Target sequence: MTTPTELPPHIPCGCPLVAVYGTLRRGGSNDIRRWQSDVRWLGHCRLPGQLYDLGHYPGLILDGSCKVLAEVYELTPRLERELDRVEEVWPVDIGEYAKRIIDVELLPLDGGDPRPVQVLVYEAQPAGVHERALIDDDDWLGWWTRQER

Starting sequence of the 70-residue minibinder: QDAWDRLEAAVRELGDEELLERFRRVAAATQQFARENGIANPMEVFVDTVGKSASPDSQRIAEVYDALQQ

The predicted pose of the binder on its target:
């Protein structure tokens, strides 16, 4: 059983790009290519917020305090549907993450000039980071990899 | 409800309080979702939810469910 009958329709956010900062990053435990093997990687951006340690994965609060490293990928409605399921926001929203569309500067892979874009981000909910340790590093995957050594 | 209670008991037996808290959170959200949307089999939706999750804890809950089916 992959999908129950009678689910509410999935409504895409309308944003053509997603920024991922945690386990979905290249080389992470849930590398985004698992959900779309030919996903287009466009470059990096810095997300304005603070990383929290949620155990084996991070949460980001977009509070403007730091510059969190993220990878930017082209987002189709089909990929968004898969990511929403993966992040437990649709069809059942468990209240851990919320979808946000924010303005960031894309640093293209091809070395072209930085440019402003909008990206979808899965922001942690404040209740989920309550009493969790801050991560004093803007690169969650790099930080996480060093912890496992 | 007996299926829910058996799954909760199995998760509790693992001794991981954070895992049990996640089970309860996802179960409550799923059952509320099912009531709001007229879903007849909330356990089916729950299993699909945790089975597709990137969360290691949700994946572990899915594994417990699979073990109980054997």
């Amino acid at each position: 059983m992959t999908t129950p009958t009678e689910l509410p329709p999935h409504i895409p956010c309308g944003c053509p790009l997603v920024a991922v900062y945690g386990t979905l990053r290249r080389g992470g435990s849930n590398d985004i290519r698992r959900w779309q093997s030919d996903v287009r990687w466009l470059g990096h951006c810095r997300l304005p917020g603070q990383l929290y340690d949620l155990g084996h994965y991070p949460g980001l609060i977009l509070d403007g305090s730091c510059k969190v490293l993220a990878e930017v990928y082209e987002l189709t409605p089909r990929l968004e549907r898969e990511l929403d399921r993966v992040e437990e926001v649709w069809p059942v929203d468990i209240g851990e993450y919320a979808k946000r569309i924010i303005d960031v500067e894309l640093l293209p892979l091809d070395g072209g000039d930085p440019r402003p874009v909008q990206v979808l981000v899965y922001e942690a909910q404040p209740a989920g980071v309550h009493e969790r340790a801050l991560i004093d590093d803007d690169d969650w995957l790099g930080w996480w990899t060093r912890q496992e050594r | 409800q007996d299926a829910w209670d058996r799954l909760e008991a199995a998760v509790r037996e693992l001794g991981d309080e954070e895992l049990l808290e996640r089970f309860r959170r996802v179960a409550a959200a799923t059952q509320q979702f099912a009531r709001e949307n007229g879903i007849a089999n909330p356990m089916e939706v729950f299993v699909d939810t945790v089975g597709k999750s990137a969360s290691p804890d949700s994946q572990r809950i899915a594994e417990v469910y699979d073990a109980l089916q054997q």

The target was a gamma-glutamylcyclotransferase from Pseudomonadota, and the site lay mostly on its loops. Target residues L7, P8, P91, V92 and I94 formed a nonpolar patch under the binder's second helix. A more polar region, including target N30, Y57, R85, E88 and E96, met the binder's charged side chains and the loop between its third and fourth helices. All structures and binding effects described here were inferred by computation, not observed.

Each step tested one swap in the binder against the template, the best design up to that point.

## Step 1: Position 44

Swapping E to A at position 44 was worth a look, because it impaired predicted binding. The glutamate, in the third helix, had no steady target partner, and alanine only grazed target P4. These contacts did not explain the loss. The template kept E44.

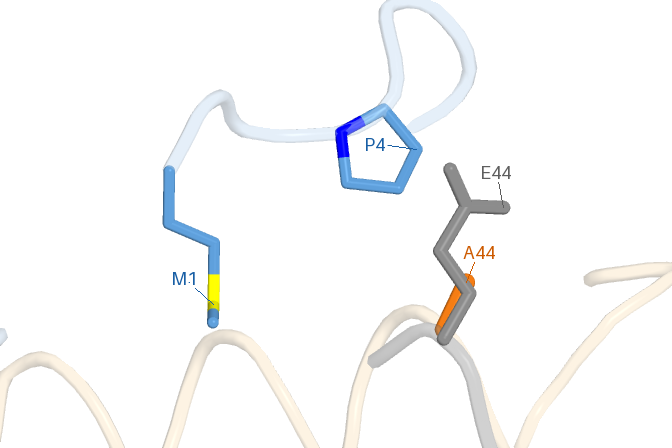
E to A at position 44, with the old side chain in gray, the new one in orange, and target M1 and P4 in blue. Each close-up shows one of several predicted models, with close polar atoms joined by dashes; the text counts only contacts that most of the models share.

## Step 2: Position 55

With S changed to N at position 55, the binder was predicted to bind better. Serine, in the loop before the fourth helix, had merely brushed target Y57 and E88. Asparagine lay against Y57 and hydrogen-bonded to it, suggesting that its longer amide side chain spanned a gap that serine could not. Binder T30 also gained contact with target V92. N55 entered the template.

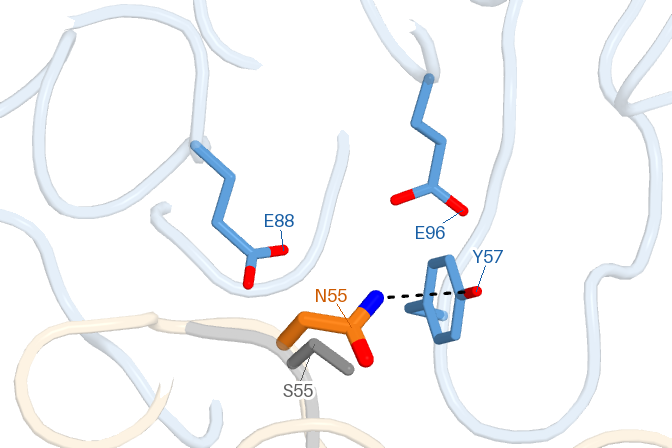
S to N at position 55, with target Y57, E88 and E96.

## Step 3: Position 22

The R to N form at position 22 was predicted to grip the target far less tightly. From the second helix, arginine had hydrogen-bonded to target Y57 and formed salt bridges with target E88 and E96. With asparagine, no reliable bound arrangement emerged. A short, neutral side chain probably lacked both the reach and the charge for this acidic region, and R22 stayed.

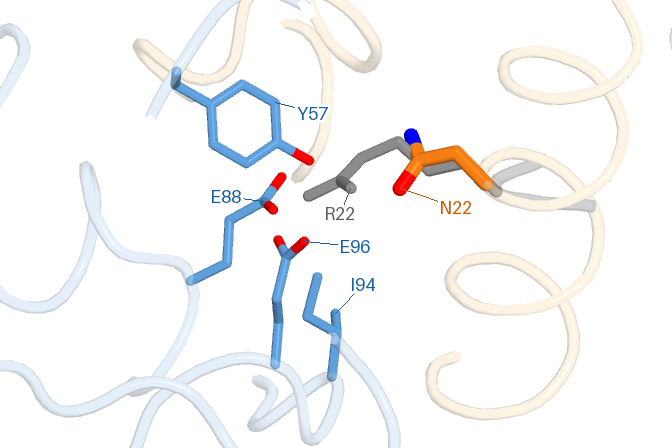
R to N at position 22, with target Y57, E88, I94 and E96.

## Step 4: Position 25

Swapping R to L at position 25 was of interest because it hardly moved predicted binding. In the template, this second-helix arginine rested on target I94, which leucine only skimmed. Neither that packing nor the positive charge seemed to contribute much. The template retained R25.

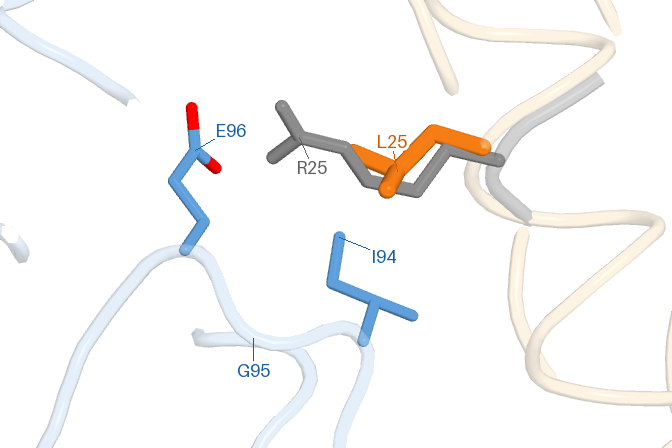
R to L at position 25, with target I94, G95 and E96.

## Step 5: Position 53

When S became V at position 53, the binder was expected to bind far worse. The loop serine had both touched and hydrogen-bonded to target E88. Valine kept the contact but had no hydroxyl for the bond, and neighboring binder A54 lost its packing against target V86. Either the missing bond or crowding by the branched side chain could have been responsible. The swap was discarded.

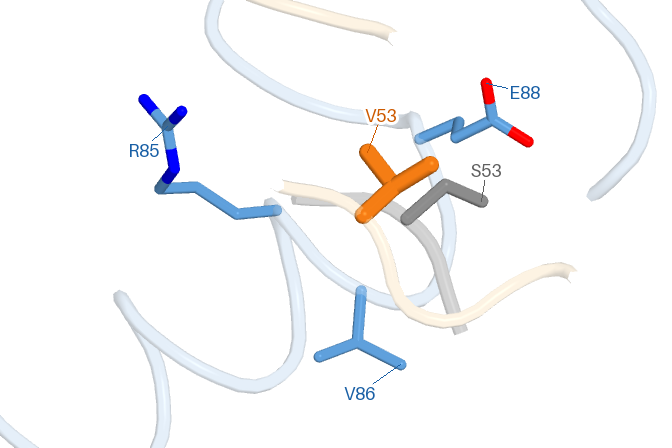
S to V at position 53, with target R85, V86 and E88.

## Step 6: Position 33

The F to L form at position 33 gripped the target more tightly in the prediction. Phenylalanine, on the second helix, had covered target L7, P8, P91 and V92. Leucine kept all but L7, which binder V45 now reached, while binder T49 gained contact with target V92. The smaller hydrophobic side chain may have let the third helix settle onto the nonpolar patch. L33 joined N55 in the template.

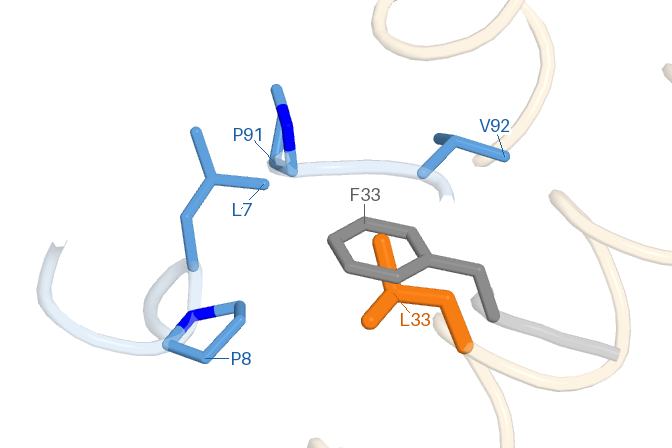
F to L at position 33, with target L7, P8, P91 and V92.

## Step 7: Position 25

Swapping R to Q at position 25 deserved attention because it left computed binding about the same. Glutamine preserved arginine's contact with target I94 and added a hydrogen bond to that residue's backbone. The bond may only have repaid the cost of taking the amide away from water. The template was unchanged.

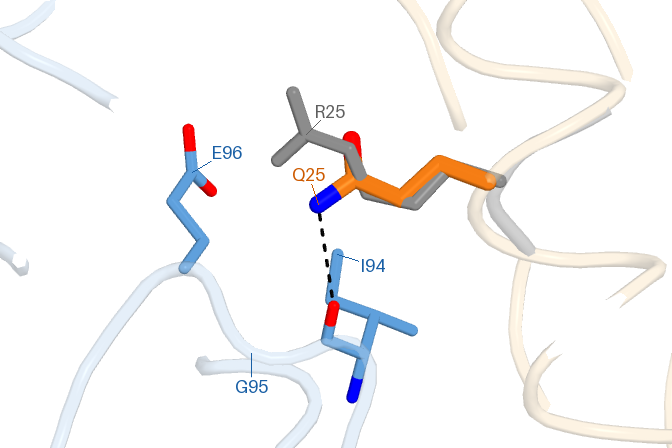
R to Q at position 25, with target I94, G95 and E96.

## Step 8: Position 37

With N changed to Y at position 37, the binder was predicted to bind about equally well. Asparagine, at the end of the second helix, had made glancing contact with target P4, T5, E6 and P8. Tyrosine settled against P8, as aromatic rings often do with proline, but binder R25 lost its packing on target I94. With no net gain, N37 remained.

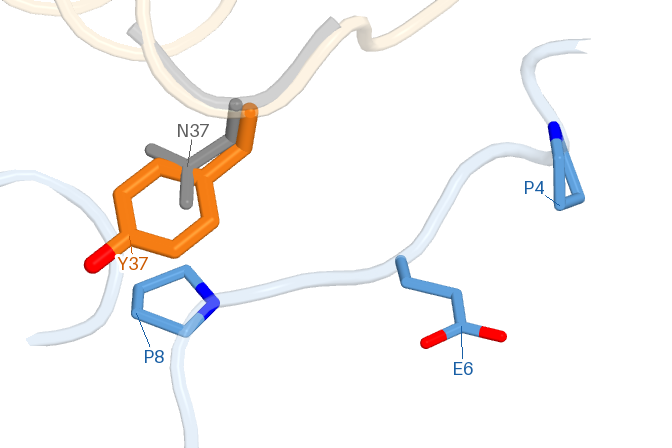
N to Y at position 37, with target P4, E6 and P8.

## Step 9: Position 53

The S to A form at position 53 was predicted to hold the target about as tightly. Alanine still touched target E88 but gave up serine's hydrogen bond. That bond therefore appeared dispensable, which made bulk the likelier cause of valine's large loss in step 5. The template kept S53.

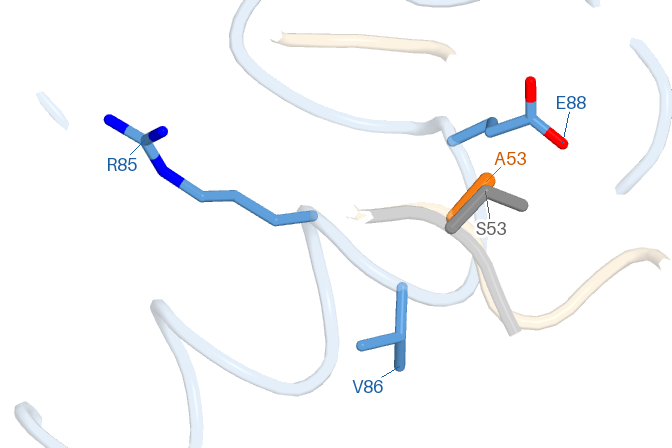
S to A at position 53, with target R85, V86 and E88.

## Step 10: Position 55

Swapping N to Y at position 55 was instructive, because it weakened predicted binding. Tyrosine spread across target Y57, E87, E88 and Y97, and hydrogen-bonded to E87 where asparagine had bonded to Y57. Since serine also lacked the Y57 bond, that particular interaction seemed more valuable than broad contact. N55 was retained.

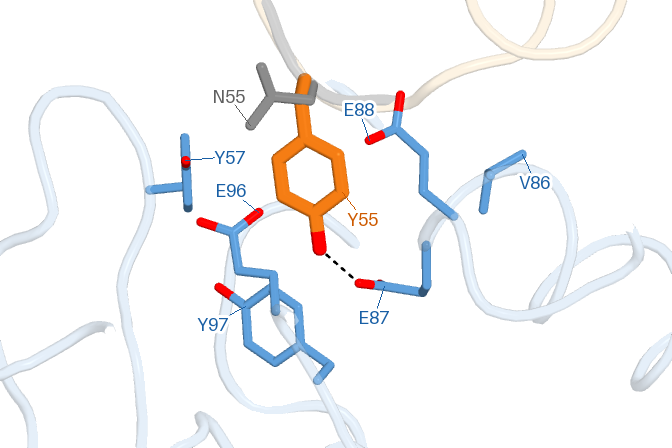
N to Y at position 55, with target Y57, V86, E87, E88, E96 and Y97.

## Step 11: Position 53

When S became K at position 53, the binder was expected to bind far worse. Lysine replaced the hydrogen bond to target E88 with salt bridges to target E88 and E96. However, binder A54 lost its backbone hydrogen bond with target V86, and binder R25 and T49 came away from target I94 and V92, respectively. Binder P56 did gain contact with target H56. Like valine, lysine probably displaced the loop, at a cost that complementary charge could not cover. Serine stayed.

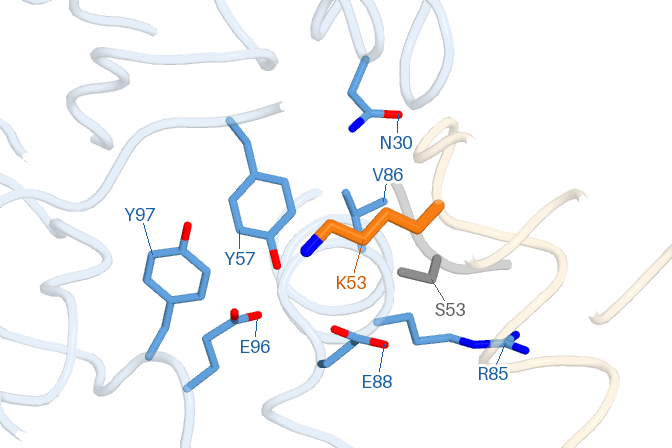
S to K at position 53, with target N30, Y57, R85, V86, E88, E96 and Y97.

## Step 12: Position 38

The G to P form at position 38 had about the same computed grip as the template. Glycine, in the loop after the second helix, had lightly touched target T3, P4 and T5. Proline rested on target E6, while binder R25 and T30 lost their packing on target I94 and V92. These changes may have offset each other, and the swap was not carried forward.

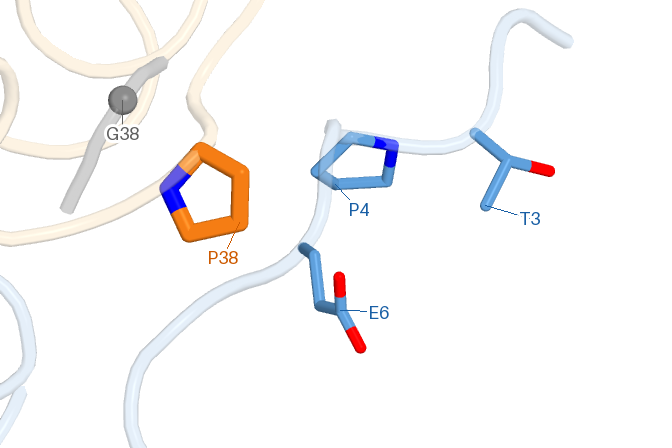
G to P at position 38, with target T3, P4 and E6.

## Step 13: Position 56

Swapping P to E at position 56 merited a look, because it greatly impaired predicted binding. Proline, at the start of the fourth helix, had lain against target Y57. Glutamate touched target H56 instead, and the salt bridge from binder E18 to target R132 disappeared. A flexible, charged side chain was probably a poor substitute for a rigid, nonpolar ring beside the tyrosine. The template kept P56.

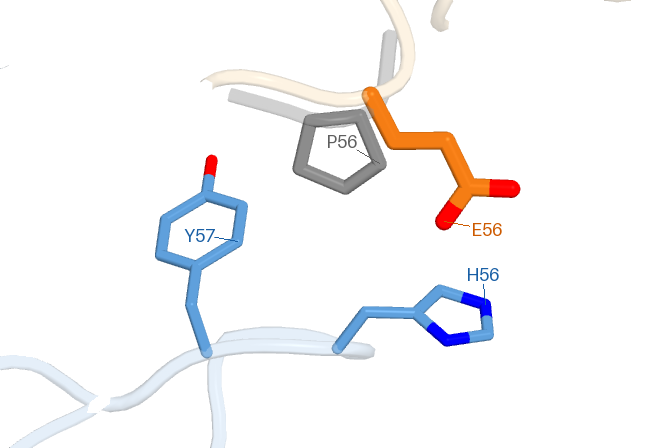
P to E at position 56, with target H56 and Y57.

## Step 14: Position 54

With A changed to G at position 54, the binder was predicted to bind better. Glycine gave up alanine's packing on target N30 and V86, yet its backbone still hydrogen-bonded to N30 and to the backbone of V86. The contacts alone did not explain the gain, though glycine's wider range of backbone angles may have eased strain in the loop. Binder E18 lost its salt bridge to target R132 here too, suggesting that this bridge was not the main issue in step 13. G54 entered the template.

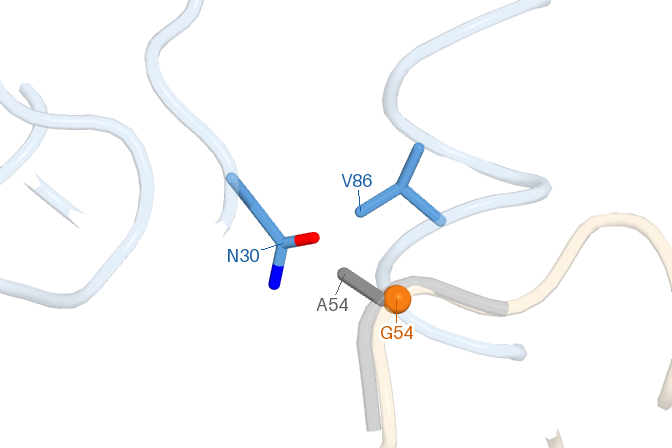
A to G at position 54, with target N30 and V86.

## Step 15: Position 25

On this template, the R to Q form at position 25 was predicted to grip about as tightly. Arginine now hydrogen-bonded to the backbones of target I94 and G95, whereas glutamine bonded to the I94 backbone and leaned on that residue. As before, the position appeared tolerant of different contacts. R25 remained.

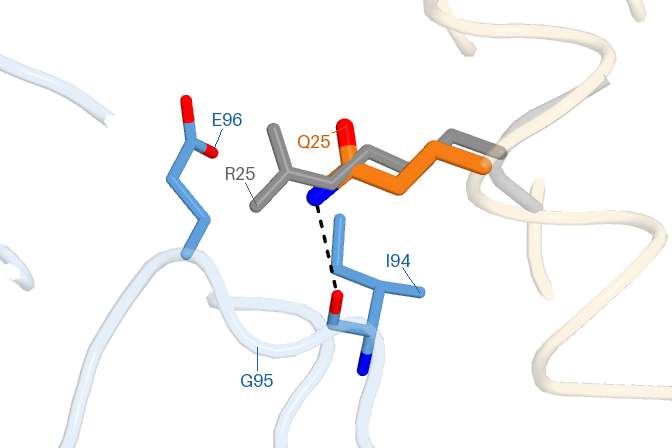
R to Q at position 25, with target I94, G95 and E96.

## Step 16: Position 48

Swapping D to L at position 48 was worth noting, because it scarcely shifted predicted binding. Aspartate, in the third helix, had touched target P4 and formed a salt bridge with target R85, while leucine found no lasting partner. The swap also ended the close approach of binder K52 to the similarly charged R85, so relief of repulsion may have balanced the lost attraction. The template kept D48.

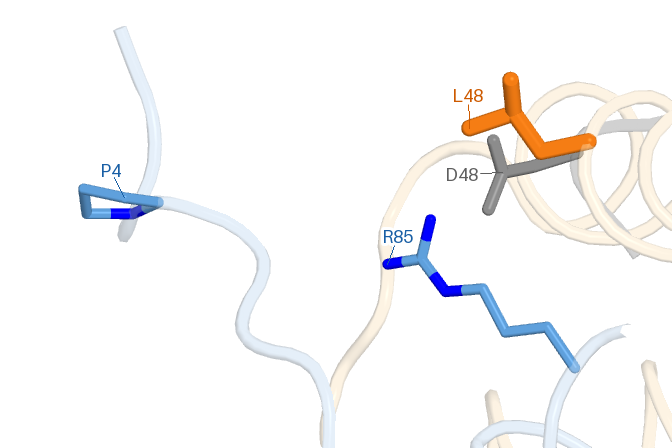
D to L at position 48, with target P4 and R85.

## The resulting design

The best design carried three swaps: S to N at position 55, F to L at position 33 and A to G at position 54. It was predicted to bind far better than the starting design, and its interface was modelled with confidence.

Final sequence: QDAWDRLEAAVRELGDEELLERFRRVAAATQQLARENGIANPMEVFVDTVGKSGNPDSQRIAEVYDALQQ

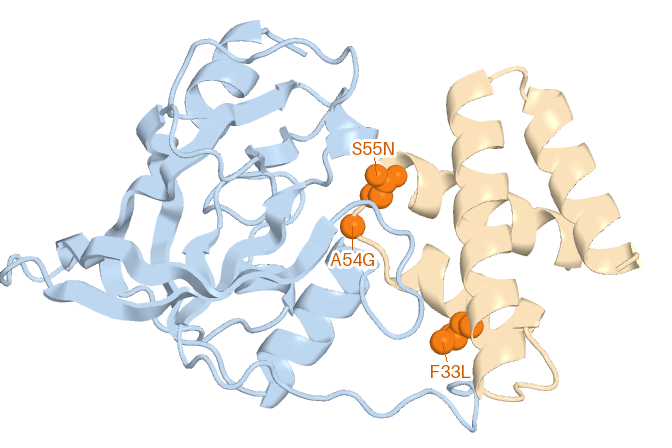
The final complex, with the target in pale blue, the binder in pale orange, and side chains that differ from the start as orange spheres.

## What the target wanted

In the polar region, the predictions favored a long, positive side chain at binder position 22, where arginine reached target Y57, E88 and E96. They also favored a compact loop: serine or alanine at 53 beside target E88, glycine at 54 bonding through its backbone to target N30 and V86, and asparagine at 55 followed by proline at 56 against target Y57. On the nonpolar patch they preferred leucine to phenylalanine at 33, accompanied by packing from binder V26, A29, T30, V45 and T49.

The predictions weighed most heavily against a short, neutral residue at 22, bulk at 53 and glutamate at 56. They also disfavored tyrosine at 55 and alanine at 44. Binder positions 25, 37, 38 and 48 accepted the swaps tried without a predicted benefit.